Interviewer: The target is a bacterial cold shock domain-containing protein: MAKGKVKWFNDKKGFGFITPDDNSGDVFVHYSVIDKQGFKTLKEDMEVEFEATQTDKGLKATKVVPPAKPAAEEKEKSEKK

The starting binder is a nanobody, numbered sequentially along its chain: QLQLVESGGGLVQPGGSLRLSCAASGFTYDDYFDAWVRQPHGKGLEYIATIHNDGSFIWYSDSVKGRFTISRDNAKNTLYLQMNSLKPEDTAMYYCARLVLEEYDDLTIYKGQGTQVTVSS

Backbone model:
């Protein structure tokens, strides 16, 4: 899985974009690929893991894994012991 | 068929300004986002500004926030990007895009041919 940061996500329309950490190009995210319980949404600047595929319309996420809590940077630092 | 045509690119010195336009014609959609997307040479696409056609949503990337302004003229079906305080790192091909969610997770992105913006001393 790649790592990235959420650019924006619109709750009413159910989609948004992620910027990959390697700056390979912004990735479209539909709510249906968000791997979380409850209301499937993302917050701007949230760090996520994702899988994506290249399409002729651009990069499209096939899976997005948000952090267990909205403190992804703190969690990521904890995991790097 | 939806067509998007960008104009207004060019060569400008750092600190300068440009105004990009994107004329849309063809299919009428009632629910979509328009965006400005740029591609620096050798890099992927970067969405820098987005606006919903109903006025409920405007977003800017941190890289352009405070310097660029996205707007629409609904009567002319035209999208604009006012770019101020331009920097060399703003050099890229700039595309307008219309993002239409047509089915569950099937985003269709209509993108124009692009207009080059070069910021150079």
């Amino acid at each position: 899985m790649a790592k990235g940061k959420v650019k924006w996500f619109n709750d009413k329309k159910g989609f948004g974009f992620i910027t990959p950490d390697d700056n390979s190009g912004d990735v479209f995210v539909h709510y249906s690929v968000i791997d979380k319980q409850g209301f499937k949404t993302l917050k701007e600047d949230m760090e996520v893991e994702f899988e994506a595929t290249q399409t002729d319309k651009g990069l499209k996420a096939t899976k997005v894994v948000p952090p267990a809590k909205p403190a992804a940077e703190e969690k990521e630092k904890s995991e790097k012991k | 068929q939806l067509q998007l045509v960008e104009s207004g690119g060019g060569l400008v010195q750092p600190g300068g300004s440009l105004r990009l336009s994107c004329a849309a014609s063809g299919f009428t959609y009632d629910d979509y986002f328009d965006a400005w997307v740029r591609q620096p040479h050798g890099k992927g696409l970067e969405y820098i500004a987005t606006i919903h056609n109903d006025g409920s949503f405007i977003w800017y990337s941190d890289s352009v926030k405070g310097r660029f302004t996205i707007s629409r003229d609904n009567a002319k079906n035209t999208l604009y990007l006012q770019m101020n305080s331009l920097k060399p790192e703003d050099t890229a091909m700039y595309y307008c895009a219309r993002l239409v969610l047509e089915e569950y997770d099937d985003l269709t992105i209509y993108k124009g041919q692009g207009t080059q913006v070069t910021v150079s001393s």

Designer: All structures and binding outcomes here are computational estimates, and none has been measured.

Interviewer: Does the binder mutant F33W/Y104T outperform the starting design?

Designer: No, it is predicted to underperform. In the parent, binder F33 nestles against target W8, N10, K13 and F15, and binder Y104 makes a backbone hydrogen bond to target H30. The mutant cannot be placed reliably on the target. Tryptophan may be too bulky at 33, but either mutation could be responsible.

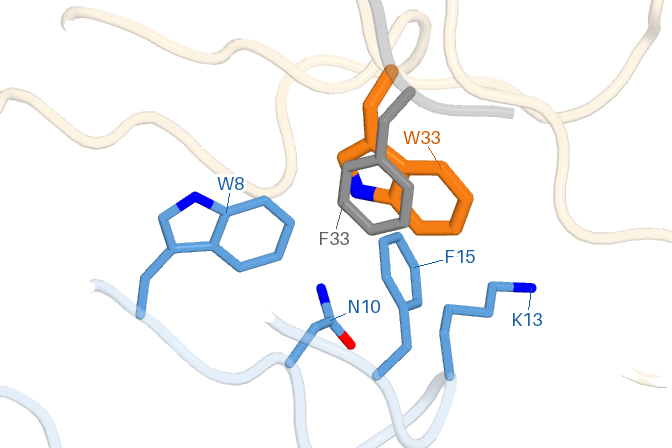
Binder mutation F33W, with the old side chain gray, the new one orange, and target W8, N10, K13 and F15 blue. Dashes in these pictures mark polar contacts in a single prediction; the text goes by what most predictions agree on, which may be fewer bonds.

Interviewer: How does F57Y stack up against the parent?

Designer: Behind it, by prediction. Either ring rests against target W8, but binder W59 loses its hydrogen bond to target E44. The added hydroxyl may disturb the local fit.

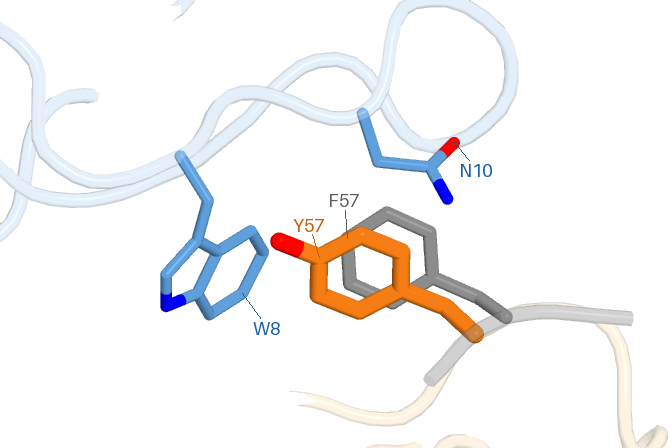
Binder mutation F57Y beside target W8 and N10.

Interviewer: Is D106I worth making?

Designer: Not for binding, as no change is expected. Isoleucine gives up the salt bridge to target K57, and binder T108 loses its hydrogen bond to that lysine. Both links seem dispensable here, perhaps because water competes well for such polar groups. The parent stays.

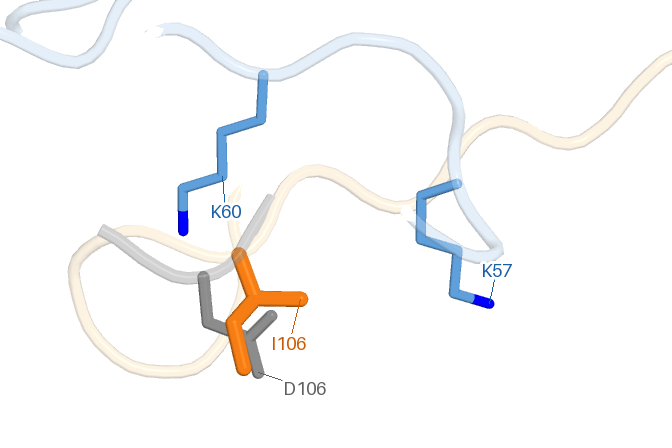
Binder mutation D106I with target K57 and K60.

Interviewer: Does D106S weaken the interaction?

Designer: No, the modelled interaction is essentially unaffected. Serine only grazes target K57, and binder Y47 stops leaning on target D26. Two quite different replacements suggest the salt bridge contributes little in this parent, though neither is kept.

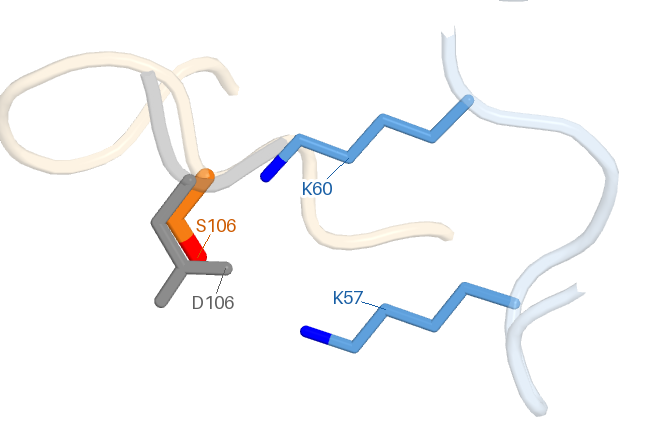
Binder mutation D106S with target K57 and K60.

Interviewer: What happens to affinity with Y29F/N53Q?

Designer: Predicted affinity holds steady, so the parent is unchanged. Neither binder position has a lasting contact with the target, before or after. Binder F33 loses touch with target W8, at no apparent cost.

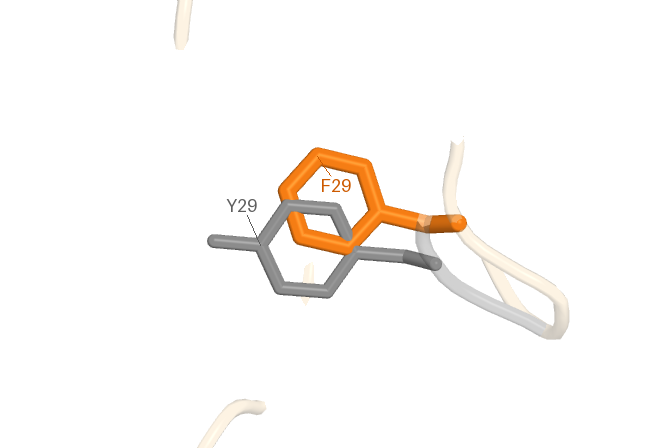
Binder mutation Y29F, with no target residue near enough to be drawn.

Interviewer: Is it fair to say Y104F outperforms the parent?

Designer: Yes, it is predicted to, and it becomes the new parent. Binder F104 keeps the backbone hydrogen bond to target H30 and now also lies against target H30, Y31 and S32. Without a hydroxyl that needs water or a bonding partner, the ring can presumably settle closer to that surface.

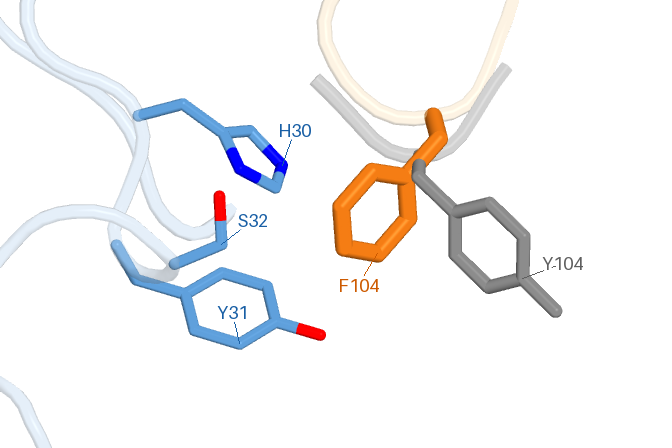
Binder mutation Y104F beside target H30, Y31 and S32.

Interviewer: How does L101V/D106S compare with that new parent?

Designer: It falls behind in the predictions. Valine at 101 still meets target F15, but serine at 106 loses both the packing and the salt bridge with target K57. Elsewhere, binder D105 loses a salt bridge to target K60, and binder F57 and F104 part from target N10 and S32, respectively. These losses may add up, but I can't pin them on one mutation.

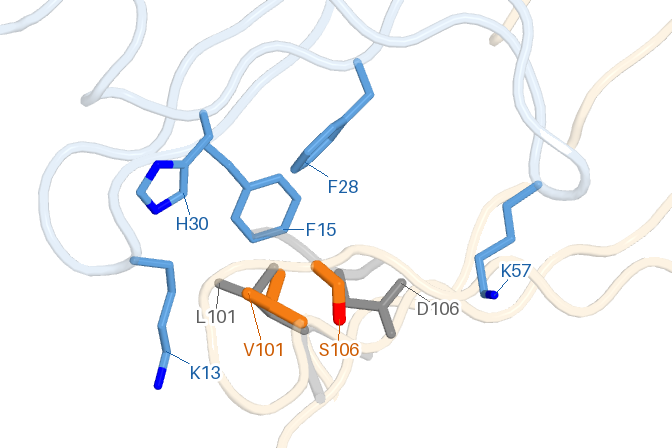
Binder mutations L101V/D106S with target K13, F15, F28, H30 and K57.

Interviewer: What about F104D/L107V? Is it worth it?

Designer: Probably, yes. A gain in binding is predicted, and both mutations carry forward. Aspartate at 104 surrenders the ring's contacts and the backbone hydrogen bond, while valine at 107 keeps target F15 and F28 but no longer reaches F17.

The binder also shifts its position. Its L99 gains contact with target F15 and F28, and its L45 recovers a backbone-to-backbone hydrogen bond with target D26. Meanwhile, binder F33 leaves target W8 and N10, and binder H52 leaves target K13. My inference is that a better seat on the target's phenylalanines outweighs the losses, though neither mutation can take the credit alone.

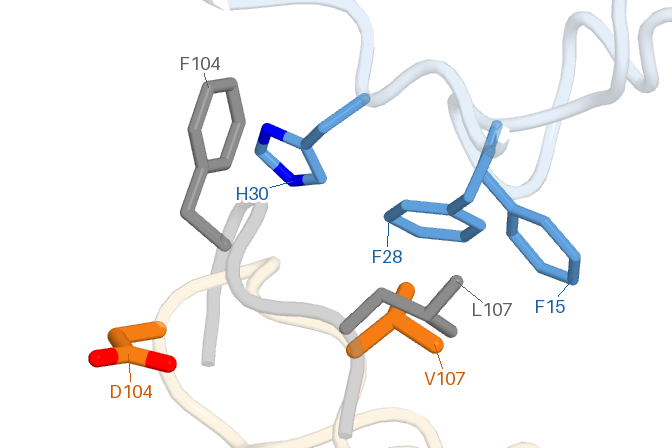
Binder mutations F104D/L107V near target F15, F28 and H30, with the old binder laid onto the new pose.

Interviewer: Does D31F/I109L weaken the interaction?

Designer: Yes, the predicted weakening is large. In the parent, binder D31 forms a salt bridge with target K13, and binder I109 sits against target F28 and K57. The mutant has no dependable bound arrangement. Losing the charge, reshaping the side chain at 109, or both could be the cause.

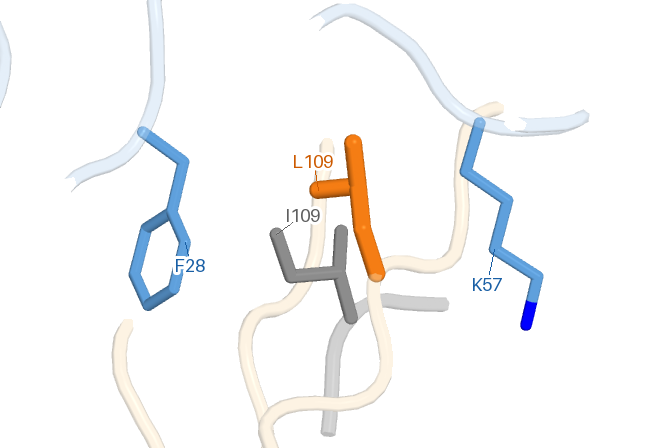
Binder mutation I109L beside target F28 and K57.

Interviewer: What does D31R do to affinity?

Designer: Computed affinity falls. The salt bridge to target K13 disappears, and arginine finds no stable partner, as one might expect of a positive charge near a lysine. Binder D106 gains a salt bridge to target K60, which apparently doesn't compensate.

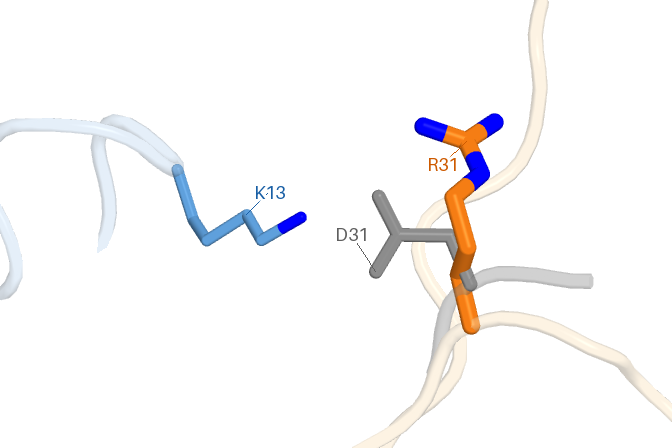
Binder mutation D31R with target K13.

Interviewer: Does L99I do better than the parent?

Designer: No, it is predicted to do worse. Binder L99 spans target F15, F17 and F28, whereas isoleucine misses F28, and binder V107 also loses target F15. The two side chains are the same size, so shape probably matters: isoleucine branches nearer the backbone and seems to cover this aromatic patch less well.

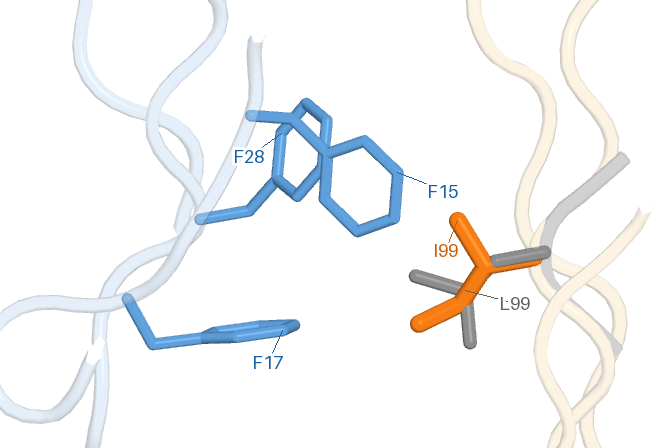
Binder mutation L99I with target F15, F17 and F28.

Interviewer: Where does D31W stand against the parent?

Designer: Far behind it in predicted binding. Tryptophan cannot replace the salt bridge to target K13, and no trustworthy complex emerges. Its bulk may compound the loss of charge, but there are no new contacts to check that against.

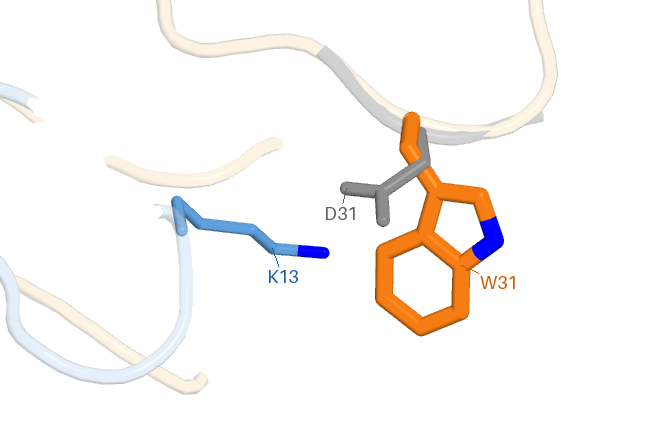
Binder mutation D31W with target K13.

Interviewer: Is L101V worth making on its own?

Designer: Probably, yes. Binding is predicted to improve, and this mutant becomes the parent. Leucine touches target K13 and F15, while valine touches only K13, so the contacts don't explain the gain. The earlier mutant containing L101V also carried D106S and came before the binder shifted, and either difference might account for the opposite result.

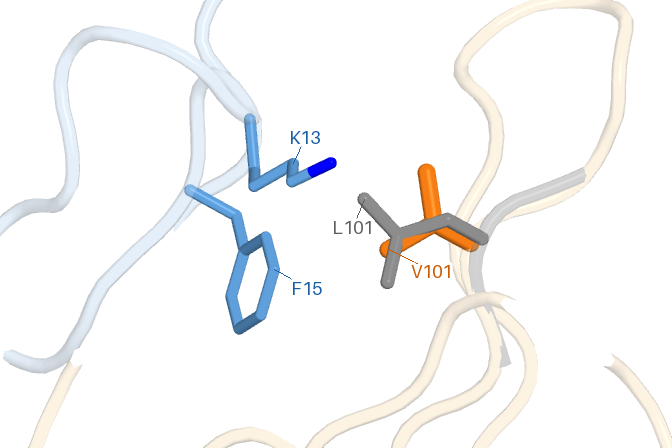
Binder mutation L101V beside target K13 and F15.

Interviewer: Does D31Y loosen the interaction?

Designer: Yes, severely, according to the prediction. The tyrosine lies against target K13 but cannot pair with its charge. Every replacement tried at binder position 31 loses ground, which suggests that the negative charge matters and mere contact is no substitute.

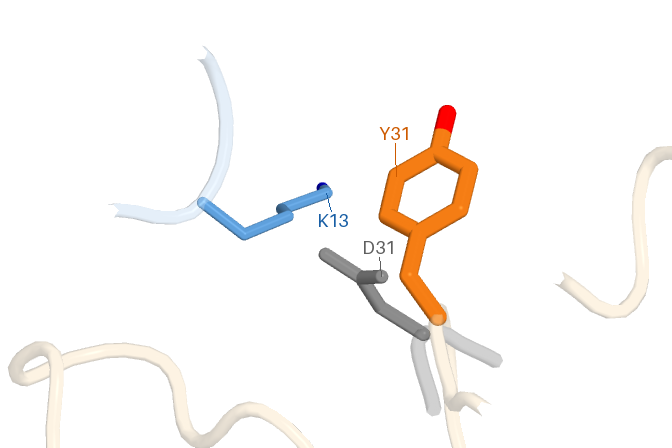
Binder mutation D31Y with target K13.

Interviewer: What happens to affinity when W59F is introduced?

Designer: Predicted affinity rises, and the mutation is kept. Both rings press against target K7 and W8, so the contacts give no clear reason. In the starting design, binder W59 also hydrogen-bonds to target E44 and the backbone of K7, but this parent already lacks those bonds. A smaller, nonpolar ring may suit a position that now only provides packing.

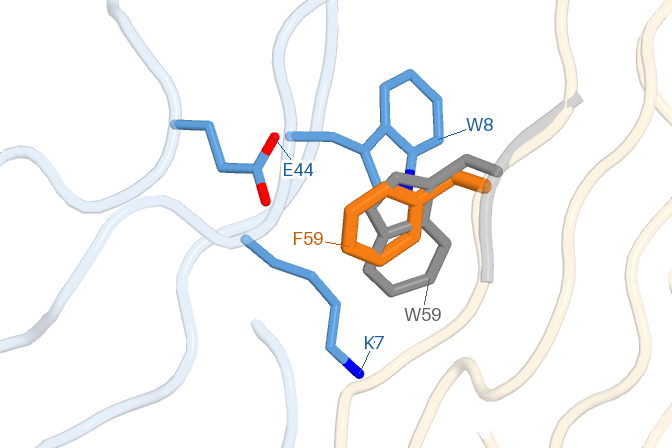
Binder mutation W59F with target K7, W8 and E44.

Interviewer: Does F57L outperform that parent?

Designer: No, it is predicted to underperform by a wide margin. Binder F57 rests on target W8, whereas leucine loses that contact and only brushes target N10. A flat ring probably matches the tryptophan better than a branched chain does, and the earlier tyrosine result suggests it should carry no hydroxyl.

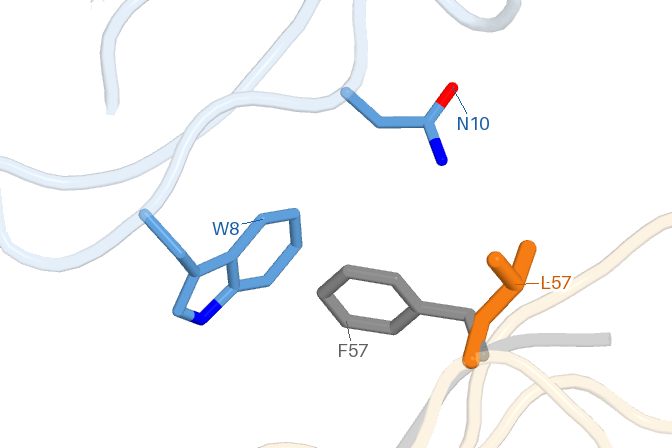
Binder mutation F57L beside target W8 and N10.

Interviewer: Which design comes out best overall?

Designer: The one carrying W59F/L101V/Y104D/L107V relative to the start. It is predicted to bind far better than the starting nanobody, with a confidently modelled interface. Its sequence is: QLQLVESGGGLVQPGGSLRLSCAASGFTYDDYFDAWVRQPHGKGLEYIATIHNDGSFIFYSDSVKGRFTISRDNAKNTLYLQMNSLKPEDTAMYYCARLVVEEDDDVTIYKGQGTQVTVSS

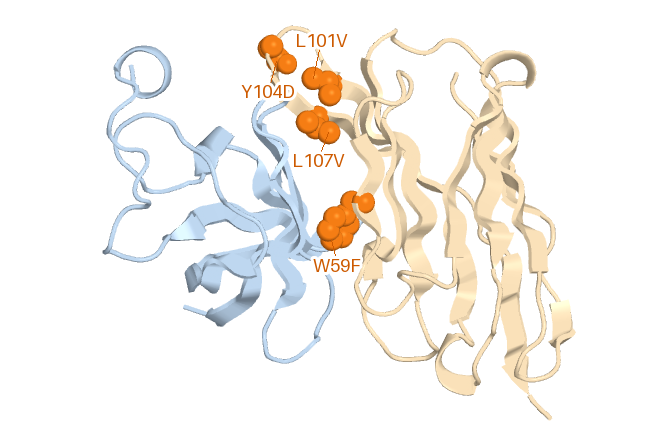
The final complex, with the target pale blue, the binder pale orange, and the side chains that differ from the start as orange spheres.

Interviewer: So what does this target want from a binder?

Designer: The predictions favor closely fitted nonpolar side chains over the target's aromatic face. Binder L99 covers target F15, F17 and F28, with leucine preferred to isoleucine, and binder F33, Y47, V107 and I109 share that patch. Target W8 is met by binder T50, F57 and F59, and phenylalanine is the best residue tried at both 57 and 59.

They also favor aspartate at binder 31, opposite target K13. Backbone hydrogen bonds complete the interface, linking binder L45 to target D26, binder Y47 to target K7 and D26, binder D105 to target H30, and binder I109 to target K57. In the binder's long loop, aspartate at 104 and valine at 107 are favored as a pair, and valine at 101 once they are in place.

The predictions argue against aromatic or positive residues at binder 31, leucine or tyrosine at 57, and isoleucine at 99. They also caution against valuing all salt bridges alike: the one from binder D106 can be removed from the starting design at no predicted cost, while every tested change to D31 is expected to weaken binding.